Designing a nanobody against the toxin RelE

The target is RelE from Desulfovibrionaceae, the toxin of a bacterial addiction module. The site in question combines a helical face with a short strand and neighbouring loops.

Target sequence: MSANEQKIIWVGSSKKDLRNQPLEVVQAVGYSLHVAQQGGCPENSEAFGQGGSGVMEISVDCKTDTYRTMYVAKLTKGVYVLHSFQKKSKKGKSTPKAEIDKVKARYKEAVDYDMK

Starting nanobody: EVQLLESGGGEVQPGGSLRLSCAASGFAVSSYDTSWYRQAPGKQREWVSTIKRDGDTNYAESVKGRFTISRDNAKNTLYLQMSSLRAEDTAVYYCAAIEEIRDPNDPPVELSIWYWGQGTLVTVKP

In silico complex, binder last:
């Protein structure tokens, strides 16, 4: 296989949570993750300073809603997708604490997996 | 080795039609979800259509009723039939496939590998 340099690794329910979102969001996130697999920075991403070192946030708007997908690409085994969720309004207030806590927990899981 | 190669792009007048092809090698198109994406100048790449392994088809709202995705298993080729083309359909069109692999050593972890073609340009004249 030689289409990509890195693999995507789905932590916890992150894949299921993403696939339950509108198909256009799923496909947009898929392209953004492809950019990350190539070592790039997706245009719709920014650093997420609360989840762990190197965690990035992909944002995709669909109709009146915003969808967020958190990943980390600086680990050694691949691009880890940590969490994906719907933000209830397109205009962002801060990420709810429950979502931040989930990202933190899954970041730890990703680091532990990467060290094996 | 998985490879995807798009063809069939070109210039067309508004209201016209084109058929894009995506020749696949290294895997069977019927064994994976396969999709078309497009990228207009200065814009993010956007999803156009998917045909799933089981044959179910789905389309972005902007192309419903105008575009038809299909595949030919004997030729191992994915197609996108485009009709009623508009200026906003001008873009580089890419085909994609996703290989999903369950990690046998850590079953809760799933691996996804994305494969992309190089793209074919479709230009709809103003």
């Amino acid at each position: 296989m030689s289409a990509n340099e890195q693999k995507i690794i789905w932590v916890g329910s992150s894949k299921k949570d993403l696939r339950n979102q509108p198909l256009e969001v799923v496909q947009a996130v898929g392209y953004s993750l492809h950019v990350a697999q190539q070592g790039g920075c997706p245009e719709n991403s920014e650093a997420f300073g609360q989840g762990g070192s190197g965690v990035m946030e992909i944002s995709v708007d669909c109709k009146t809603d915003t969808y967020r997908t958190m990943y980390v690409a600086k680990l050694t085994k691949g691009v880890y997708v940590l969490h994906s969720f719907q933000k209830k309004s397109k205009k962002g207030k801060s990420t709810p604490k429950a979502e931040i806590d989930k990202v933190k927990a899954r970041y730890k899981e990703a680091v532990d997996y990467d060290m094996k | 080795e998985v490879q995807l190669l798009e063809s069939g792009g070109g210039e067309v007048q508004p209201g016209g039609s084109l058929r894009l092809s995506c020749a696949a090698s290294g895997f069977a198109v019927s064994s994976y979800d396969t999709s078309w994406y497009r990228q207009a100048p200065g814009k993010q790449r956007e999803w156009v259509s998917t045909i799933k392994r089981d044959g179910d088809t789905n389309y972005a709202e902007s192309v419903k009723g105008r575009f038809t995705i299909s595949r030919d298993n004997a030729k191992n080729t994915l197609y996108l039939q485009m009709s009623s083309l508009r200026a906003e359909d001008t873009a580089v069109y890419y085909c994609a496939a996703i290989e999903e692999i369950r990690d046998p050593n850590d079953p809760p972890v799933e691996l996804s590998i994305w494969y992309w073609g190089q793209g074919t340009l479709v230009t709809v004249k103003p």

All structures and outcomes here are computed predictions, with no experimental check. Residues are numbered sequentially along each chain, without an antibody numbering scheme. Mutations are always in the binder, and each design is built on and compared with the current lead, initially the starting nanobody.

Q: In the binder's CDR3 loop, Trp114 rests on target Gly30, and Tyr115 grazes target Asn4. True or false: W114Q/Y115G weakens predicted binding.

A: True, and by a lot. The binder no longer has a dependable pose. Glycine leaves room on a helix for a large ring, so losing Trp114 may leave a gap, though a more flexible backbone at 115 could also be responsible.

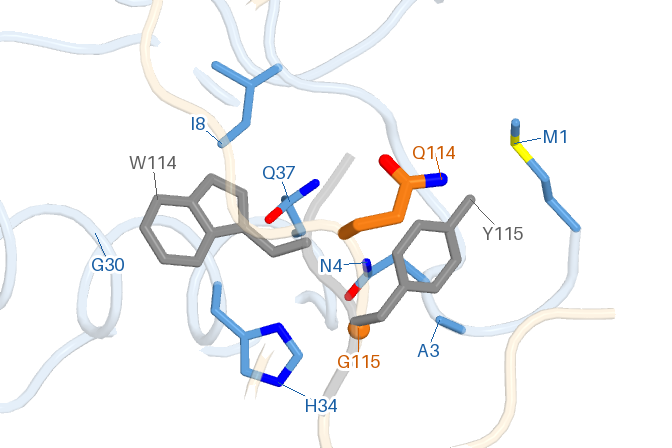
W114Q/Y115G laid onto the lead's pose, with old side chains gray, new ones orange and target residues, including Asn4 and Gly30, blue. The close-ups each come from a single predicted structure, whose polar contacts are dashed; the text goes by what most predictions agree on, which may be fewer bonds.

Q: CDR3 Ser112 pairs its backbone with target Ile8, and both touches and hydrogen-bonds to target Trp10. Binder Glu99 has no regular partner on RelE. Would ordering E99D/S112A be expected to give me a better binder?

A: No, a far worse one, whose placement is uncertain. Alanine lacks the hydroxyl that bonds to Trp10, a plausible cost that cannot be separated from the change at 99.

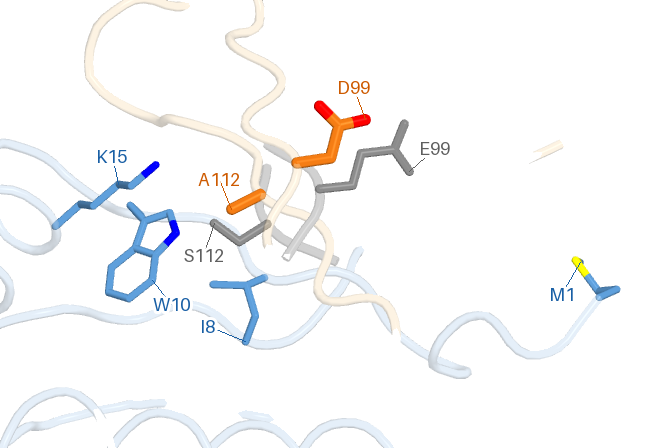
E99D/S112A near target Ile8, Trp10 and Lys15.

Q: Binder Glu99 and Tyr115 have little contact with the target. Would E99I/Y115Q tighten or loosen the modelled grip?

A: Loosen it, and no reliable pose emerges. Direct contacts do not explain this; either residue may help shape CDR3.

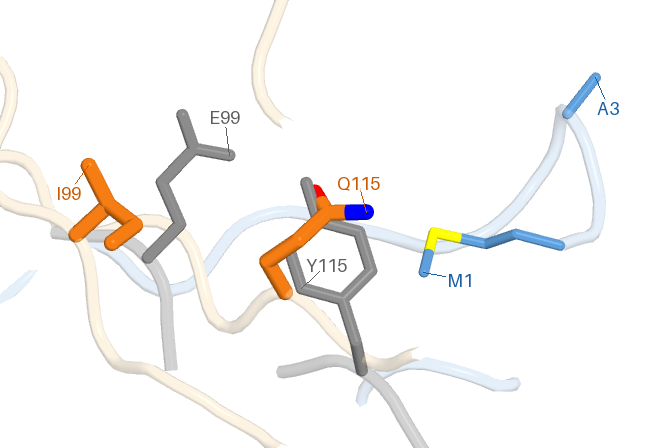
E99I/Y115Q with target Met1 and Ala3.

Q: CDR3 Leu111 lies against target Lys7 and Ile9. In your view, is L111N predicted to make the binder stick better?

A: No, predicted binding is much worse, with no settled pose. Polar asparagine is probably a poor substitute against the hydrocarbon of Ile9 and the stem of Lys7.

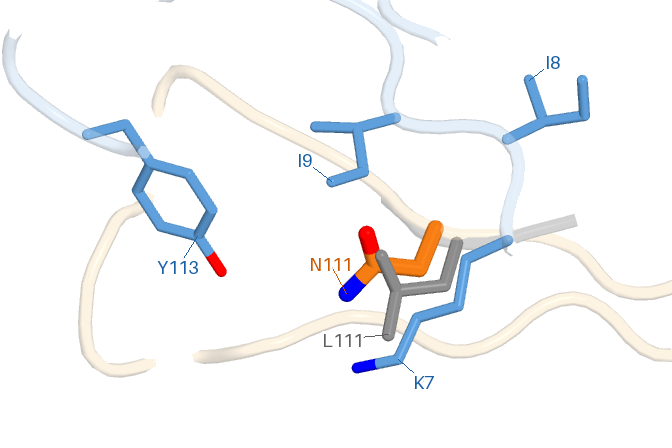
L111N beside target Lys7, Ile8 and Ile9.

Q: Binder Ser112 hydrogen-bonds to target Trp10 and to the backbone of target Ile8. True or false: S112P lowers predicted affinity.

A: True, sharply, and the binder cannot be placed with confidence. Proline has no backbone NH and restricts the chain's shape, which likely disrupts pairing with the target strand while offering little in exchange.

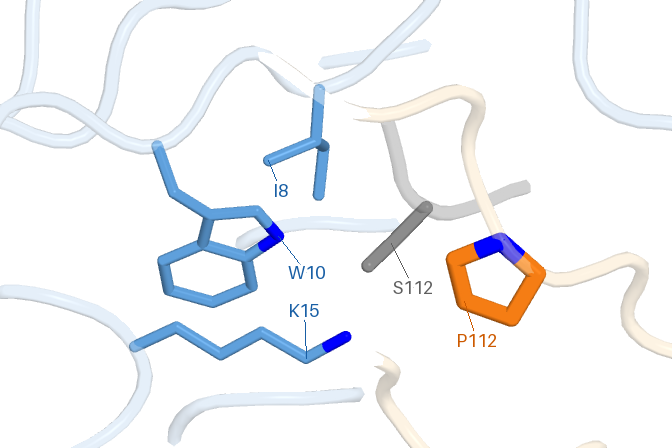
S112P beside target Ile8, Trp10 and Lys15.

Q: Asp33 in CDR1 forms a salt bridge with target Arg19, while binder Tyr115 brushes target Asn4. Should I expect a better binder from D33N/Y115G?

A: No, the prediction is far worse and the pose unresolved. Asparagine removes the charge that complements Arg19, but glycine at 115 also features in an earlier large loss, so either mutation could be the cause.

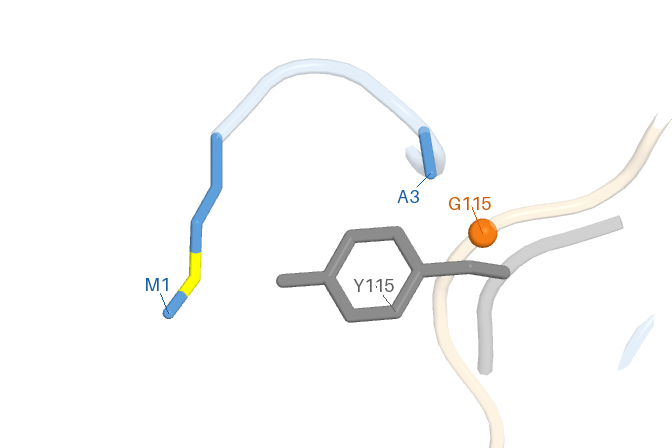
Y115G laid onto the lead's pose, near target Met1 and Ala3.

Q: CDR3 Glu110 pairs its backbone with target Trp10 and forms a salt bridge with target Lys15. Would E110T tighten or loosen the predicted grip?

A: Loosen it greatly, leaving no trustworthy pose. Threonine is short and neutral, so the missing attraction to Lys15 is the likely reason.

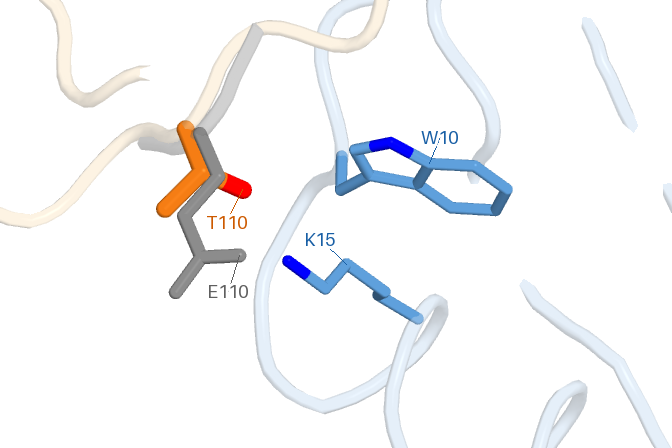
E110T with target Trp10 and Lys15.

Q: CDR3 Pro108 makes no lasting target contact. What is your view: does P108K make the binder stick better in the prediction?

A: Yes, predicted binding improves, and this becomes the current lead. Lys108 has no steady partner either, but binder Glu110 now also presses against target Trp10 and Lys15, while binder Asp106 loses its packing against target Tyr113. Removing proline may let the loop settle more comfortably.

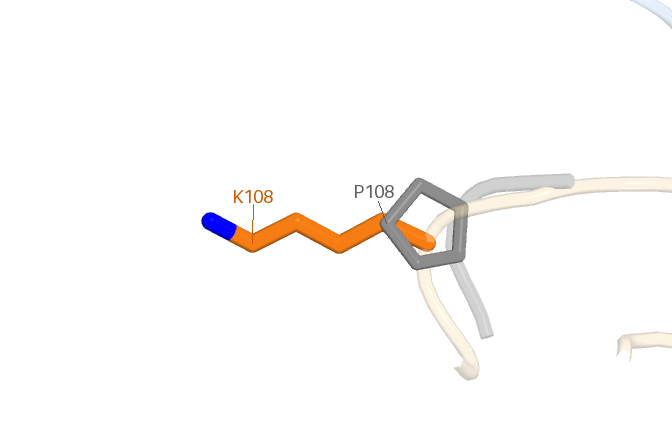
P108K, with no target residue close enough to draw.

Q: In the current lead, Tyr115 leans on target Glu5. True or false: Y115P makes a weaker binder in the prediction.

A: True, much weaker, with no clear pose. Proline both removes the aromatic ring and constrains the backbone, perhaps distorting the base of CDR3.

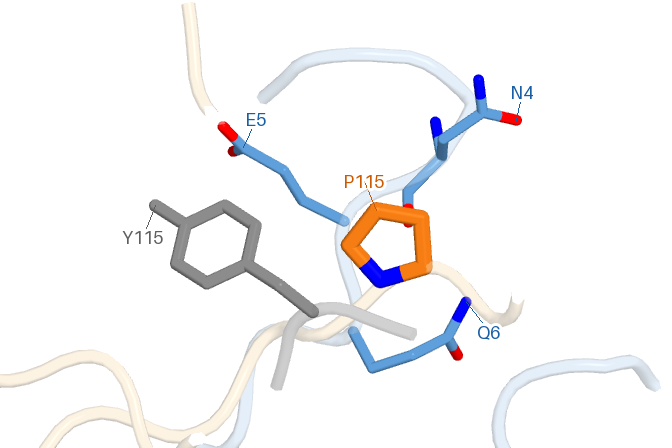
Y115P laid onto the lead's pose, near target Asn4, Glu5 and Gln6.

Q: CDR3 Asp103 hydrogen-bonds to target Tyr113, and binder Tyr115 touches target Glu5. Would ordering D103T/Y115F get me better predicted binding?

A: No, worse. Neither new residue holds a target contact, and binder Leu111 leaves target Lys7, although binder Val109 gains target Ile9. The lost carboxylate or the lost tyrosine hydroxyl could be to blame.

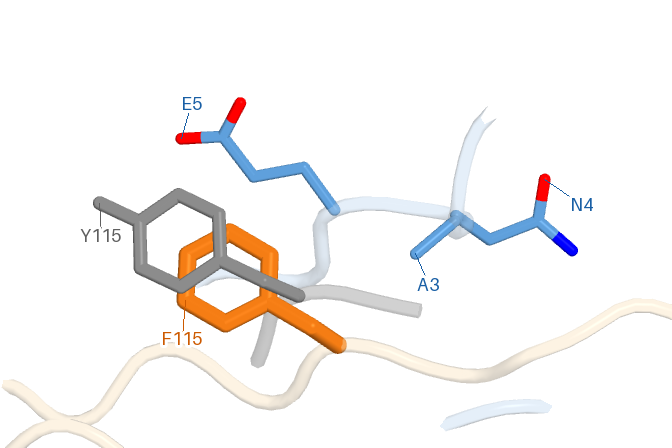
Y115F near target Ala3, Asn4 and Glu5.

Q: In CDR3, Val109 sits against target Tyr113, and Ile113 against target Glu5. Would V109I/I113V tighten or loosen the computed grip?

A: Loosen it. Binder Ile109 keeps the same partner, while binder Val113 switches to target Lys7. These modest changes do not clearly explain the loss.

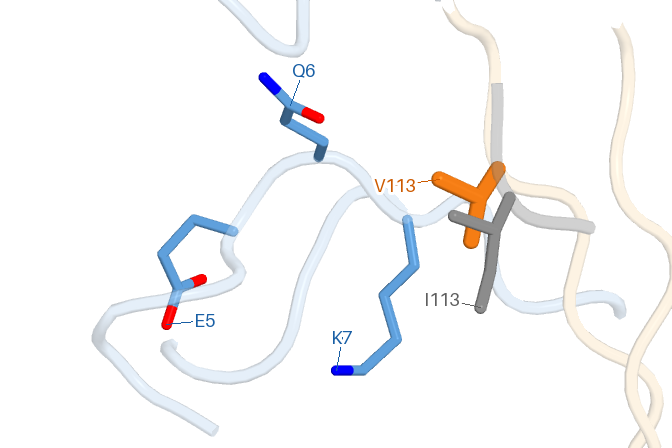
I113V beside target Glu5, Gln6 and Lys7.

Q: CDR3 Asp106 skims target Tyr113 and Lys116, and binder Leu111 covers target Lys7 and Ile9. Would you expect D106P/L111M to make the binder stick better?

A: No, predicted binding is far worse. Yet Met111 keeps leucine's partners, the Pro106 backbone hydrogen-bonds to target Lys116, and binder Val109 reaches target Ile9. The contacts do not account for the drop; loop strain is one possibility.

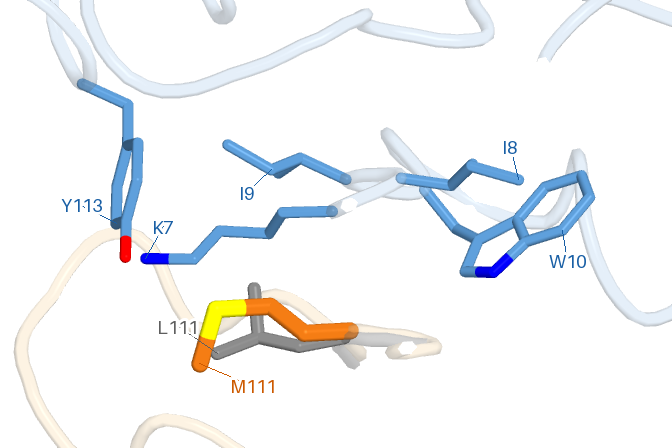
L111M with target Lys7, Ile9 and Trp10.

Q: Binder Val109 and Ile113 still meet target Tyr113 and Glu5, respectively. True or false: V109M/I113T reduces predicted affinity.

A: True, severely, and the pose becomes uncertain. Methionine may be too long for its space, or threonine too small and polar.

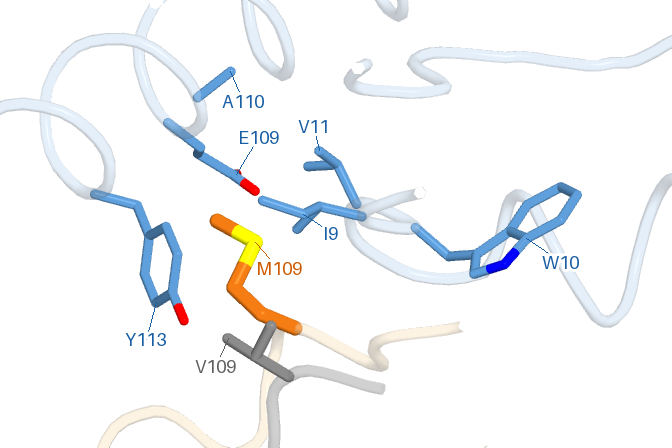
V109M near target Ile9, Trp10 and Tyr113.

Q: Binder Ser112 bonds to target Ile8 and Trp10, and binder Tyr115 rests on target Glu5. Would S112D/Y115M give me a better predicted binder than I have now?

A: No, a much worse one, without a convincing pose. Aspartate would put a charge beside largely nonpolar side chains, which is probably costly, though Met115 may contribute.

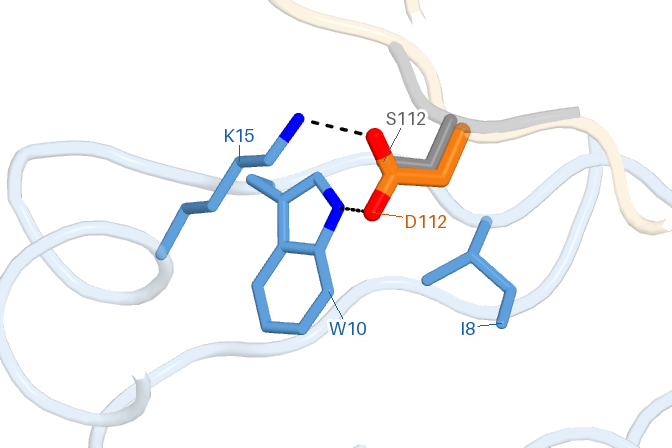
S112D beside target Ile8, Trp10 and Lys15.

Q: With binder Ser112 still bonded to target Ile8 and Trp10, would S112W tighten or loosen the modelled grip?

A: Tighten it, and S112W joins P108K in the current lead. The pose shifts, and Trp112 trades serine's hydrogen bonds for packing against target Ile8, Trp10, Gly30 and Leu33. Its ring seems to fill a hydrophobic hollow between strand and helix that alanine, proline and aspartate could not span.

Elsewhere, binder Tyr37 meets target Tyr31, the backbone of binder Glu61 bonds to target Glu24, and binder Asp106 bonds to target Tyr113. Binder Asp103 and Val109 let go of that tyrosine, and binder Glu100 loses its salt bridge to target Lys15.

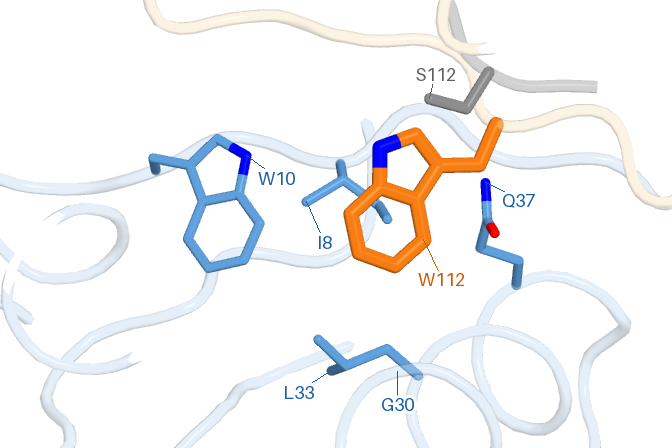
S112W with the old binder laid onto the new pose, among target Ile8, Trp10, Gly30 and Leu33.

Q: CDR3 Arg102 lies near the like charge of target Lys15, and binder Leu111 now only grazes target Gln6. In your view, does R102P/L111R improve predicted binding?

A: Yes, it does, and both mutations are kept. Neither new residue has a consistent target contact, though binder Glu61 gains one with target Lys63. Relief of charge repulsion is a plausible reason, but neither mutation is tested alone. Position 111 probably tolerates a polar residue now because it has left target Ile9.

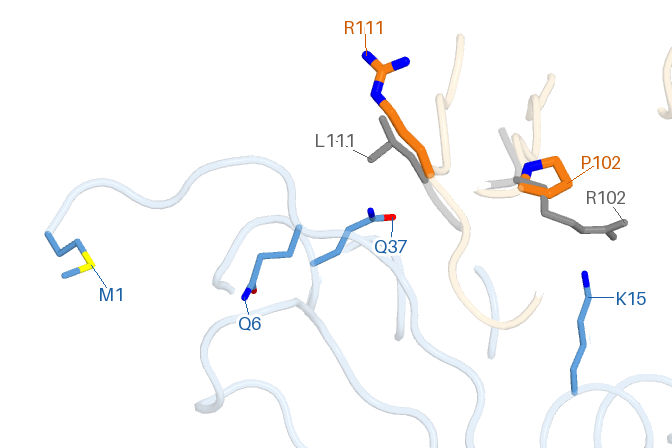
R102P/L111R with target Gln6, Lys15 and Gln37.

The best design carries R102P/P108K/L111R/S112W and is predicted to bind far better than the start, with a confidently modelled interface.

Final sequence: EVQLLESGGGEVQPGGSLRLSCAASGFAVSSYDTSWYRQAPGKQREWVSTIKRDGDTNYAESVKGRFTISRDNAKNTLYLQMSSLRAEDTAVYYCAAIEEIPDPNDPKVERWIWYWGQGTLVTVKP

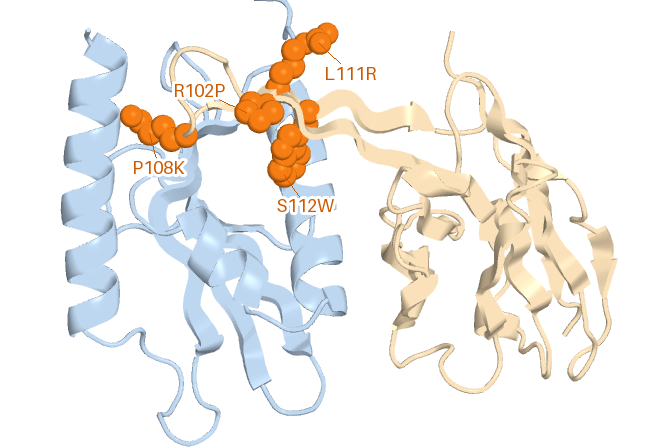
The final complex, with the target pale blue, the binder pale orange and side chains that differ from the start as orange spheres.

The predictions favor a CDR3 that runs along the target strand and sets a large aromatic residue at 112 between strand and helix. In the final pose, the backbone pairing has slid by two residues from the start: binder Lys108 pairs with target Trp10, and binder Glu110 with target Ile8. Nonpolar Val109 now covers target Lys7 and Ile9. Acidic side chains suit the surroundings, with binder Glu110, Asp103 and Asp106 engaging target Lys15, Lys7 and Tyr113, respectively.

The helical face is covered mostly by aromatics. Binder Trp114 lies over target Gly30, Tyr31 and His34, while framework Tyr37, Trp47 and Trp116, never varied here, together contact target Leu23, Glu24, Gln27 and Tyr31.

The predictions argue against removing the charge at binder position 110, placing a polar residue against target Ile9, or putting proline at 112 or 115. They also favor keeping binder Tyr115, since every design replacing it fares worse, although most of those carry a second mutation.